# Reading a nanobody interface on a RelE/ParE toxin

The binder covers two neighbouring surfaces on its target, a type II toxin-antitoxin system RelE/ParE family toxin from an Actinomycetota bacterium. One is the edge of the N-terminal strand, and the other is a helical patch of hydrophobic and acidic side chains.

Target sequence: MKVLQTPTFERKYKKLNRNELSLLNEAIDAVIDNPQIGELKRGDLGDIRVYKARTGRREVLLAYLSAGNSLKLLDFGSHENFYRGLKRRLR

Starting nanobody: QVQLQESGGGLVQAGGSLRLSCAASGSDVTIRIMGWYRQAPGKEREFVATIKRSGNTNYADSVKGRFTISRDNAKNTVYLQMNSLKPEDTAVYYCAVEALDFGLSDILYEYWGQGTQVTVSS

The two are predicted to dock like this:
């Protein structure tokens, strides 16, 4: 399996504190182990999947593409407006 | 890149114990899975044990109940406690990790240590 990332993902990933990083890493692990786990967002988002990981009051949304034996990590966020920002950036 | 440093190998009598350690280091990396493999002379490399960041473990049948894998996520270090050692456990033990290496174009990558010799005498 190939796992790729966008420049946005790399830049944001490097800025996370320990607790944020732990939750995001848990989300990434889940998606690598099961690429179909995220909800498919057909239409405007170009078949992007989004997986939500949660611990206590914290949550992270992980946006990715899964095709064949490849996974592309697109973006992540923790707010309901995440989808609007993602759509704007990835058209 | 990830660098792996194994330690803790040596000579021990049958029934004895050893503890192997492997520290993973590197910039822009996240270690997903850490594990141990072994290769006896004239044999293929075989799986021994793995541990995920969550703490979930998996063991080869030949070592269940005798070997315990653990990890320290803060130090990116994996340990293998080997008890009730048998001559059949004699091998070079390799640390291996599956990592997200954000310095690569394909960020999911497998890294291997140099190996540490374990010799169990009868």
């Amino acid at each position: 399996m190939k796992v790729l990332q966008t420049p946005t993902f790399e830049r944001k990933y490097k800025k996370l504190n320990r607790n944020e990083l732990s939750l995001l890493n848990e989300a990434i692990d889940a998606v690598i182990d099961n690429p179909q786990i995220g909800e498919l967002k057909r239409g405007d988002l170009g078949d992007i999947r989004v997986y939500k990981a949660r611990t206590g009051r914290r949550e992270v949304l992980l946006a990715y593409l899964s095709a064949g034996n490849s996974l592309k990590l697109l973006d992540f966020g923790s707010h309901e407006n995440f989808y609007r920002g993602l759509k704007r950036r990835l058209r | 890149q990830v660098q792996l440093q194994e330690s803790g190998g040596g000579l021990v009598q049958a029934g004895g114990s050893l503890r192997l350690s492997c520290a993973a280091s590197g910039s822009d990396v996240t270690i997903r899975i850490m594990g141990w493999y072994r290769q006896a002379p004239g044999k293929e490399r075989e799986f021994v044990a793995t541990i995920k960041r969550s703490g979930n473990t998996n063991y080869a049948d030949s070592v269940k109940g005798r070997f315990t894998i653990s990890r320290d996520n803060a130090k990116n270090t994996v340990y293998l406690q080997m008890n009730s050692l048998k001559p059949e456990d004699t091998a070079v033990y390799y640390c291996a990790v599956e990592a997200l290496d954000f310095g690569l174009s394909d960020i999911l990558y497998e890294y291997w240590g140099q190996g540490t010799q374990v010799t169990v005498s009868s």

Numbering is sequential along each chain and follows no antibody scheme. All structures and binding effects here are computed, and none is measured.

At the start, the nanobody's CDR1 and CDR2 loops face the helices, while CDR3 reaches from the helices to the strand. Each step mutates the incumbent, the best design so far, and is compared with it.

## The helical patch and its border with the strand

Step 1. What does R32Q+F102L do, in CDR1 and CDR3?

Result: Predicted affinity is far lower, and the starting design stays. Binder Arg32 forms salt bridges with target Asp29 and Asp33 and rests on Ile32. Binder Phe102 lies against target Phe9 and Tyr13, with a backbone hydrogen bond to Gln5. The variant lacks both the charge and the ring and cannot be placed reliably, so either loss could be responsible.

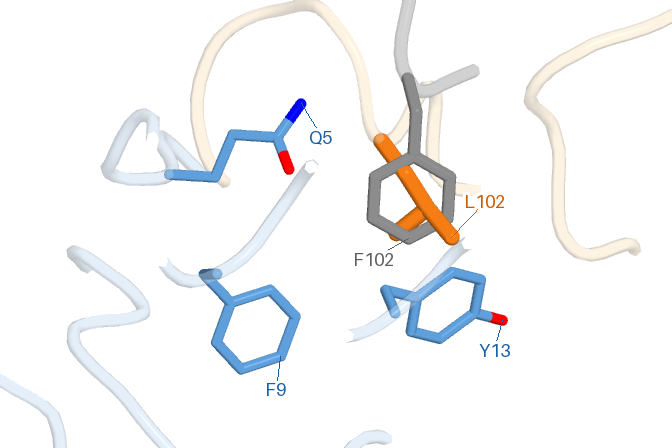
F102L is laid onto the earlier pose near target Gln5, Phe9 and Tyr13, with the old side chain gray, the new one orange and target residues blue. Only one of the repeated predictions is pictured each time, with dashes for its possible hydrogen bonds; the text goes by what most predictions agree on, which may be fewer bonds.

Step 2. How does D106T, in CDR3, compare?

Result: Computed binding goes up, and Thr106 is carried forward. Binder Asp106 packs against target Lys2 and hydrogen-bonds to the Val3 backbone, whereas threonine only grazes the strand. Elsewhere, binder Ser105 gains a backbone-to-backbone hydrogen bond with target Gln5 and Phe102 reaches target Ile28, while binder Thr30 and Leu100 stop packing on target Asn25 and Ile28, respectively. Threonine's preference for extended backbones may help the loop settle.

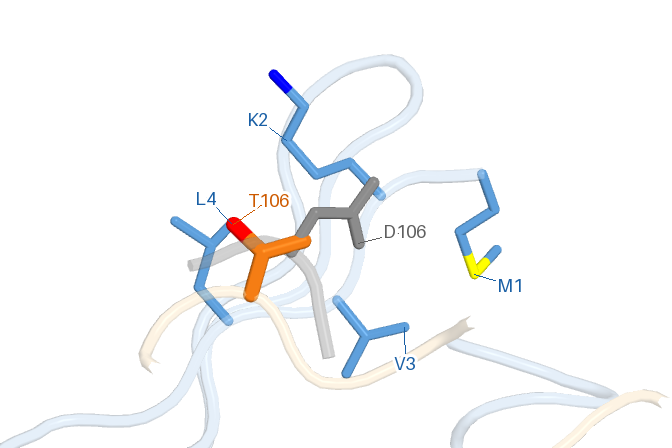
D106T is shown beside target Met1, Lys2, Val3 and Leu4.

Step 3. What follows from T30I+F102M?

Result: This pair is expected to hurt and is dropped. Binder Ile30 packs against target Asn25, which threonine only brushes. Binder Met102 keeps the contacts with target Gln5, Phe9 and Tyr13 but misses Ile28. A flexible chain may fill this site less well than a ring, though the mutations are not tested separately.

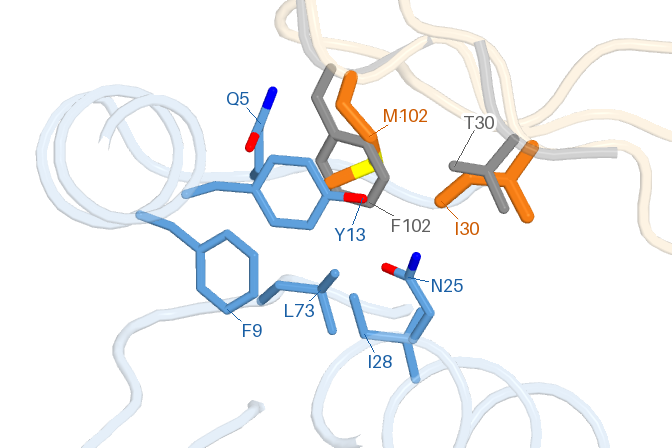
F102M and T30I are shown with target Phe9, Tyr13, Asn25 and Ile28.

Step 4. What if two arginines become aromatic, in R32F+R53F?

Result: Computed binding drops steeply, so the incumbent stands. Binder Arg53, in CDR2, joins Arg32 in pairing with target Asp29. Phenylalanine cannot form salt bridges, and no dependable pose emerges, plausibly because the target's aspartates lose these partners.

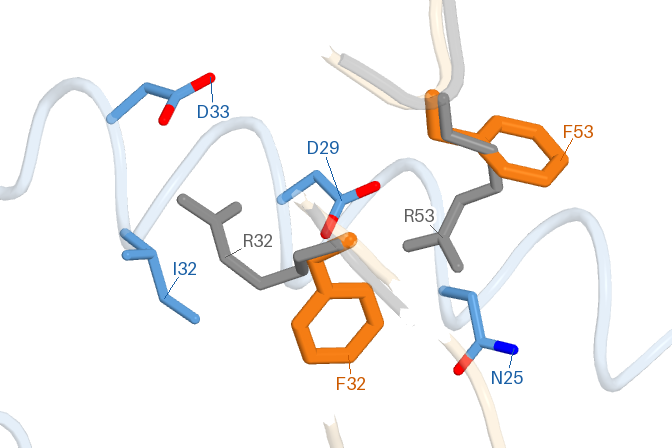
R32F and R53F are laid onto the earlier pose near target Asp29, Ile32 and Asp33.

## CDR3 along the strand

Step 5. Where does R53S+T106V lead?

Result: Predicted affinity is lower, and neither mutation stays. Binder Ser53 hardly reaches target Asp29, giving up the salt bridge, while binder Val106 gains packing on target Lys2 and Leu4. The lost charge pair may outweigh that packing, although valine could carry its own cost.

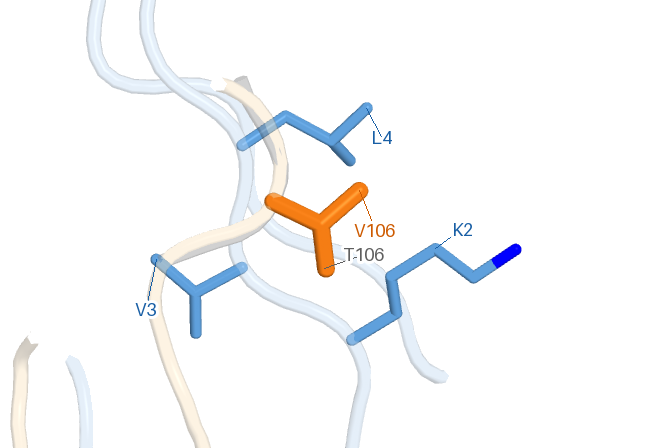
T106V is shown against target Lys2, Val3 and Leu4.

Step 6. How do the adjacent mutations S105G+T106N fare?

Result: They are expected to hurt, leaving the incumbent in place. Binder Asn106 makes the same contacts with target Lys2 and Val3 as the original aspartate. However, the backbone hydrogen bonds from binder positions 102, 104 and 105 to target Gln5 disappear, as does Phe102's packing on target Phe9. Glycine's flexibility or asparagine's grip may shift the loop.

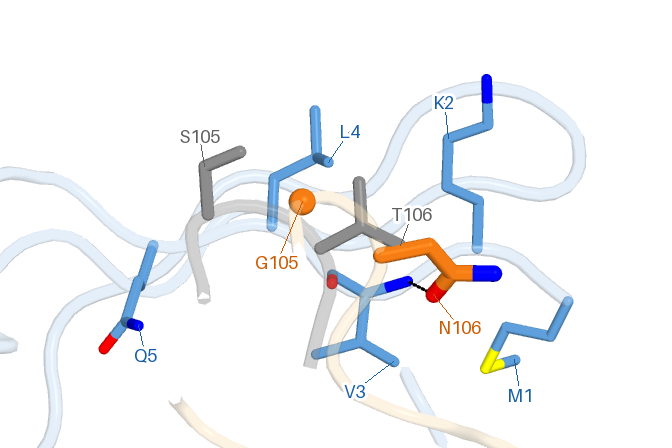
T106N and S105G are shown along the target from Met1 to Gln5.

Step 7. What comes of trimming two side chains with L104G+I107V?

Result: Computed binding goes up, making this the incumbent. Binder Gly104 retains leucine's backbone hydrogen bond to target Gln5. Binder Val107 keeps isoleucine's backbone pairing with target Val3 and its packing on Val3 and Gln5, and adds Leu4. Binder Phe102 also packs on target Gln5 now. Less bulk may allow a closer fit, but neither mutation can be credited alone.

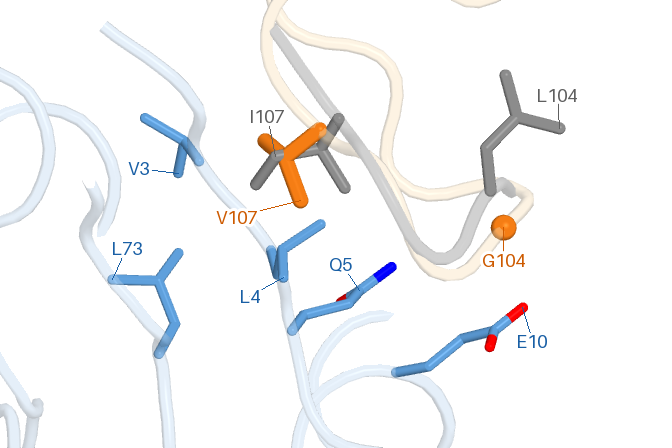
I107V and L104G are shown near target Val3, Leu4, Gln5 and Glu10.

Step 8. What is the effect of G103S+L108R?

Result: Predicted affinity is higher, and both mutations are kept. Binder Ser103, like glycine, only skims target Gln5 and Glu10. Binder Arg108 packs on target Val3 as leucine does, presumably through its hydrocarbon stem. Binder Leu100 picks up packing on target Ile32, but the contacts at the mutated sites do not explain the gain.

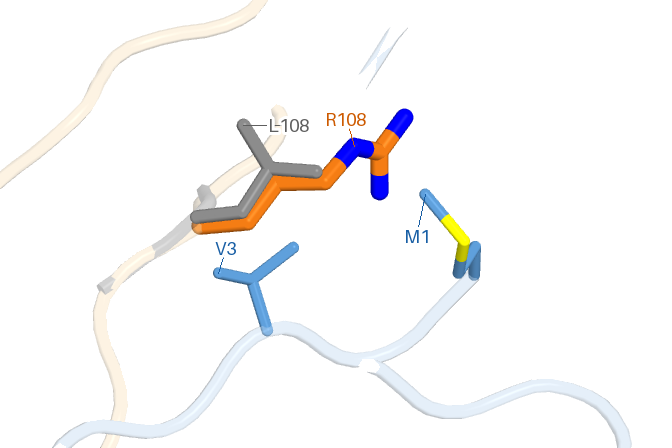
L108R is shown near target Met1 and Val3.

Step 9. What happens with two threonines, R32T+S105T?

Result: The pair is expected to hurt badly and is discarded. Threonine cannot reproduce binder Arg32's salt bridges to target Asp29 and Asp33, and it adds a branch where binder Ser105 pairs with target Gln5. The complex has no reliable pose. Earlier Arg32 replacements point toward the lost charge, without clearing Thr105.

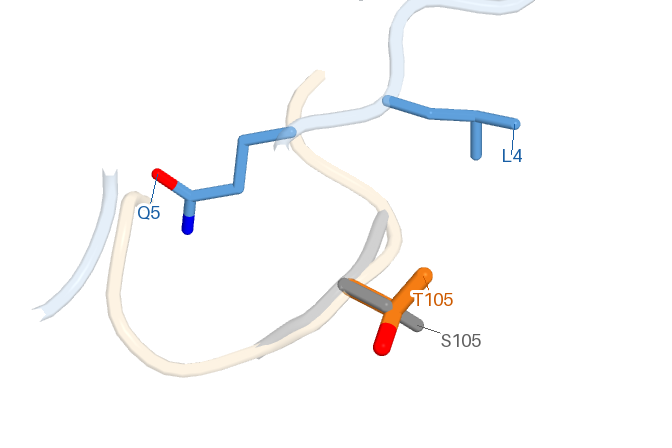
S105T is shown beside target Leu4 and Gln5.

Step 10. What does the much larger side chain of G104R do?

Result: Computed binding is about the same, so Gly104 stays. Binder Arg104 keeps the backbone hydrogen bond to target Gln5, and binder Phe102 adds contact with target Leu73. Leucine, glycine and arginine all make that bond, suggesting that position 104 works mainly through its backbone.

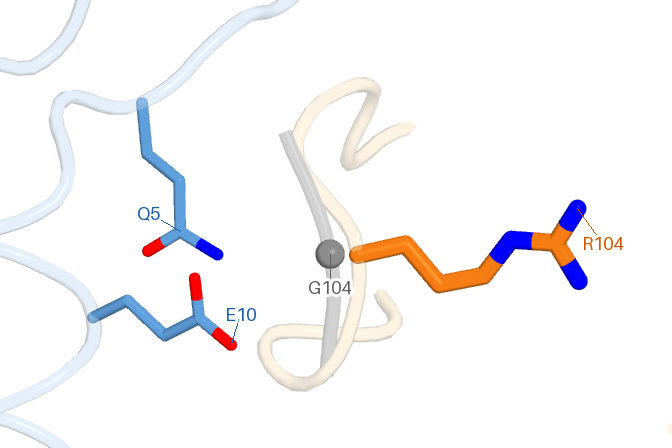
G104R is shown near target Gln5 and Glu10.

## Between the helices and the strand

Step 11. How does L100P, in CDR3, play out?

Result: Predicted affinity falls sharply, and leucine is retained. Binder Leu100 packs against target Ile32, while the proline variant yields no trustworthy pose. Proline probably gives up that hydrophobic reach and may also distort the loop.

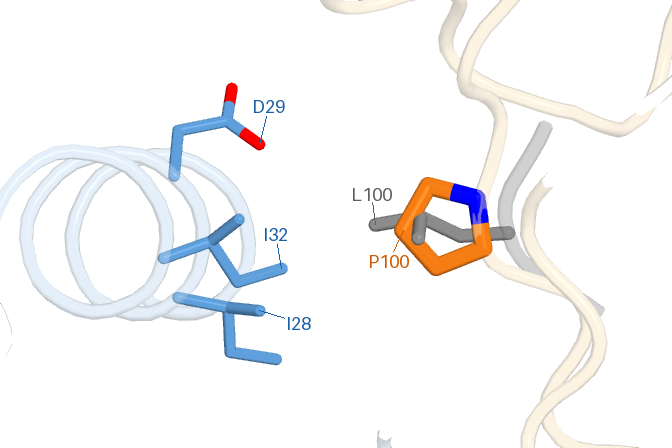
L100P is shown near target Ile28, Asp29 and Ile32.

Step 12. What about the charge changes in K52E+L100R?

Result: Computed binding goes down heavily, and the incumbent holds. Binder Lys52 forms a salt bridge with target Asp33, which glutamate would likely repel. Binder Arg100 would bring charge to leucine's greasy contact with target Ile32. Either could explain why the binder cannot be placed with confidence.

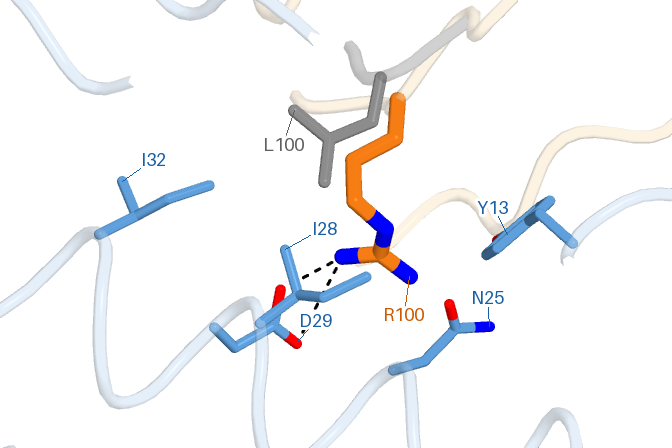
L100R is shown with target Tyr13, Asn25, Ile28, Asp29 and Ile32.

Step 13. What does removing a hydroxyl with S105A do?

Result: Predicted affinity is essentially unchanged, and Ser105 remains. Binder Ala105 preserves the backbone-to-backbone hydrogen bond with target Gln5, so the hydroxyl appears dispensable.

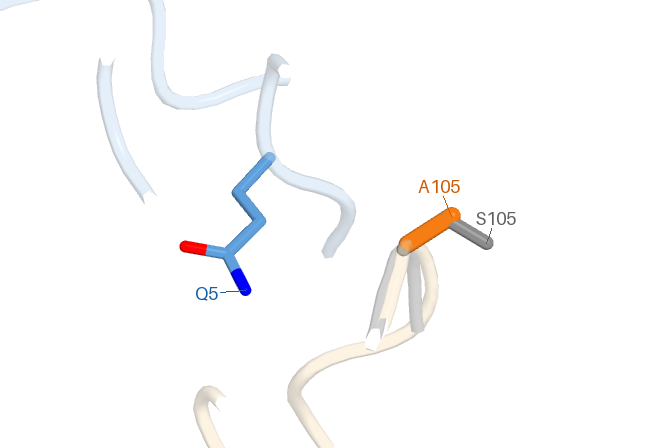
S105A is shown beside target Gln5.

Step 14. How does R32L+V107W compare?

Result: It is expected to hurt greatly and is set aside. Leucine cannot supply binder Arg32's salt bridges, and tryptophan may be too large where binder Val107 meets target Val3, Leu4 and Gln5. With no convincing pose, their effects cannot be separated.

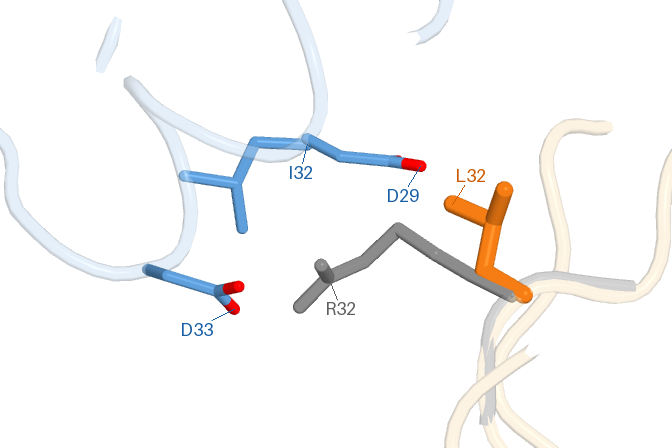
R32L is laid onto the earlier pose near target Asp29, Ile32 and Asp33.

Step 15. What follows from L100S?

Result: Computed binding is far weaker, so Leu100 stays. Binder Ser100 makes no lasting contact with the target, losing leucine's packing on Ile32. Since serine lacks proline's backbone restriction, this single mutation suggests that the hydrophobic side chain itself matters.

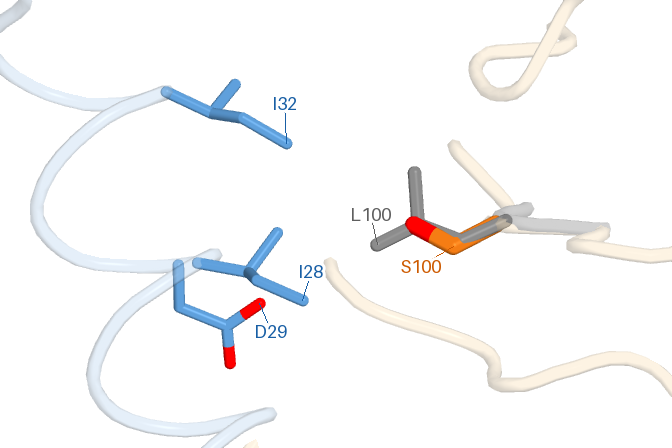
L100S is shown near target Ile28, Asp29 and Ile32.

Step 16. What do the shorter side chains of R53N+V107A bring?

Result: Predicted affinity is much lower, and neither is adopted. Asparagine lacks the charge that binder Arg53 offers target Asp29, and alanine has less surface than binder Val107 to lay against the strand. No pose is reliable, and both losses may contribute.

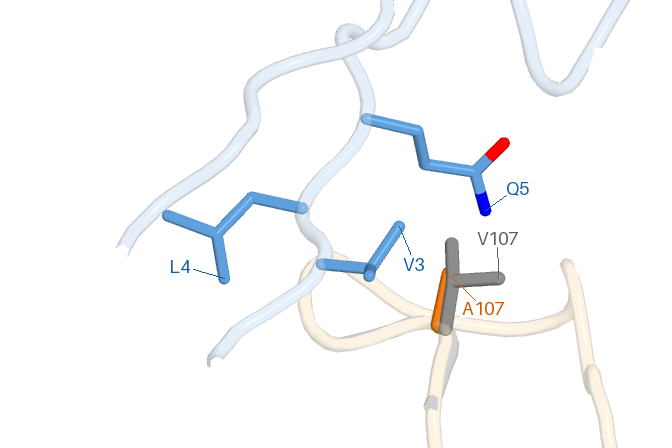
V107A is shown against target Val3, Leu4 and Gln5.

Step 17. What happens when R32K exchanges one positive residue for another?

Result: Computed binding goes down, and Arg32 is kept. Binder Lys32 still packs on target Asp29 and Ile32 and pairs with Asp33, but loses the salt bridge to Asp29. Arginine's broad guanidinium group seems better able to span both aspartates.

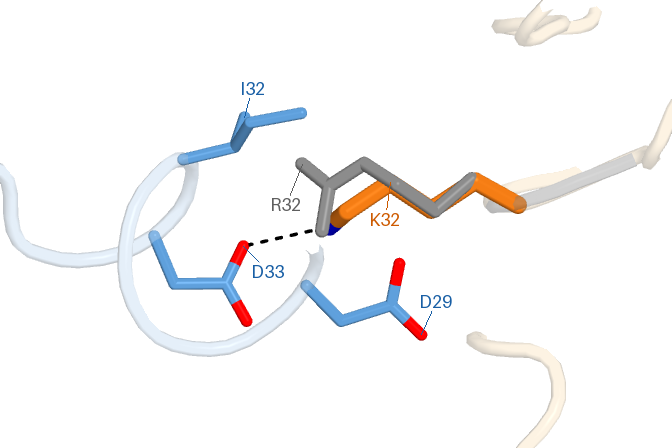
R32K is shown with target Asp29, Ile32 and Asp33.

## The whole interface

The best design comes from step 8 and carries G103S+L104G+D106T+I107V+L108R. Its predicted affinity is far higher than the starting nanobody's, and its interface is modelled with confidence.

Final nanobody: QVQLQESGGGLVQAGGSLRLSCAASGSDVTIRIMGWYRQAPGKEREFVATIKRSGNTNYADSVKGRFTISRDNAKNTVYLQMNSLKPEDTAVYYCAVEALDFSGSTVRYEYWGQGTQVTVSS

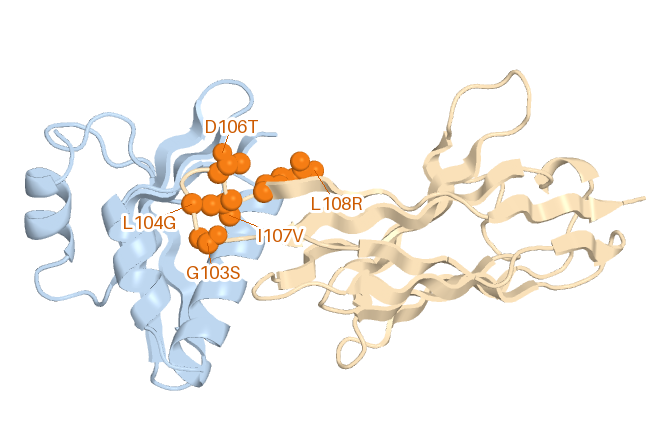
The final complex shows the target in pale blue, the binder in pale orange and side chains that differ from the start as orange spheres.

At the helices, the predictions favor positive charges facing target Asp29 and Asp33. Binder position 32 does best with arginine, supported by Lys52 and Arg53, although those two are changed only alongside other mutations. Nearby, the predictions favor Leu100 against target Ile32 and, less conclusively, an aromatic Phe102 against target Phe9, Tyr13 and Ile28.

At the strand, they favor backbone hydrogen bonds from binder positions 102, 104 and 105 to target Gln5, and from 107 to target Val3. Position 104 accepts glycine or arginine, 105 accepts serine or alanine, and 106 prefers threonine to aspartate. A compact valine suits 107, with Arg108 resting on target Val3.

The predictions argue against removing or reversing the positive charges, and against proline or serine at binder position 100. Glycine or threonine at 105 and alanine or tryptophan at 107 also warrant caution, though each appears only in a pair.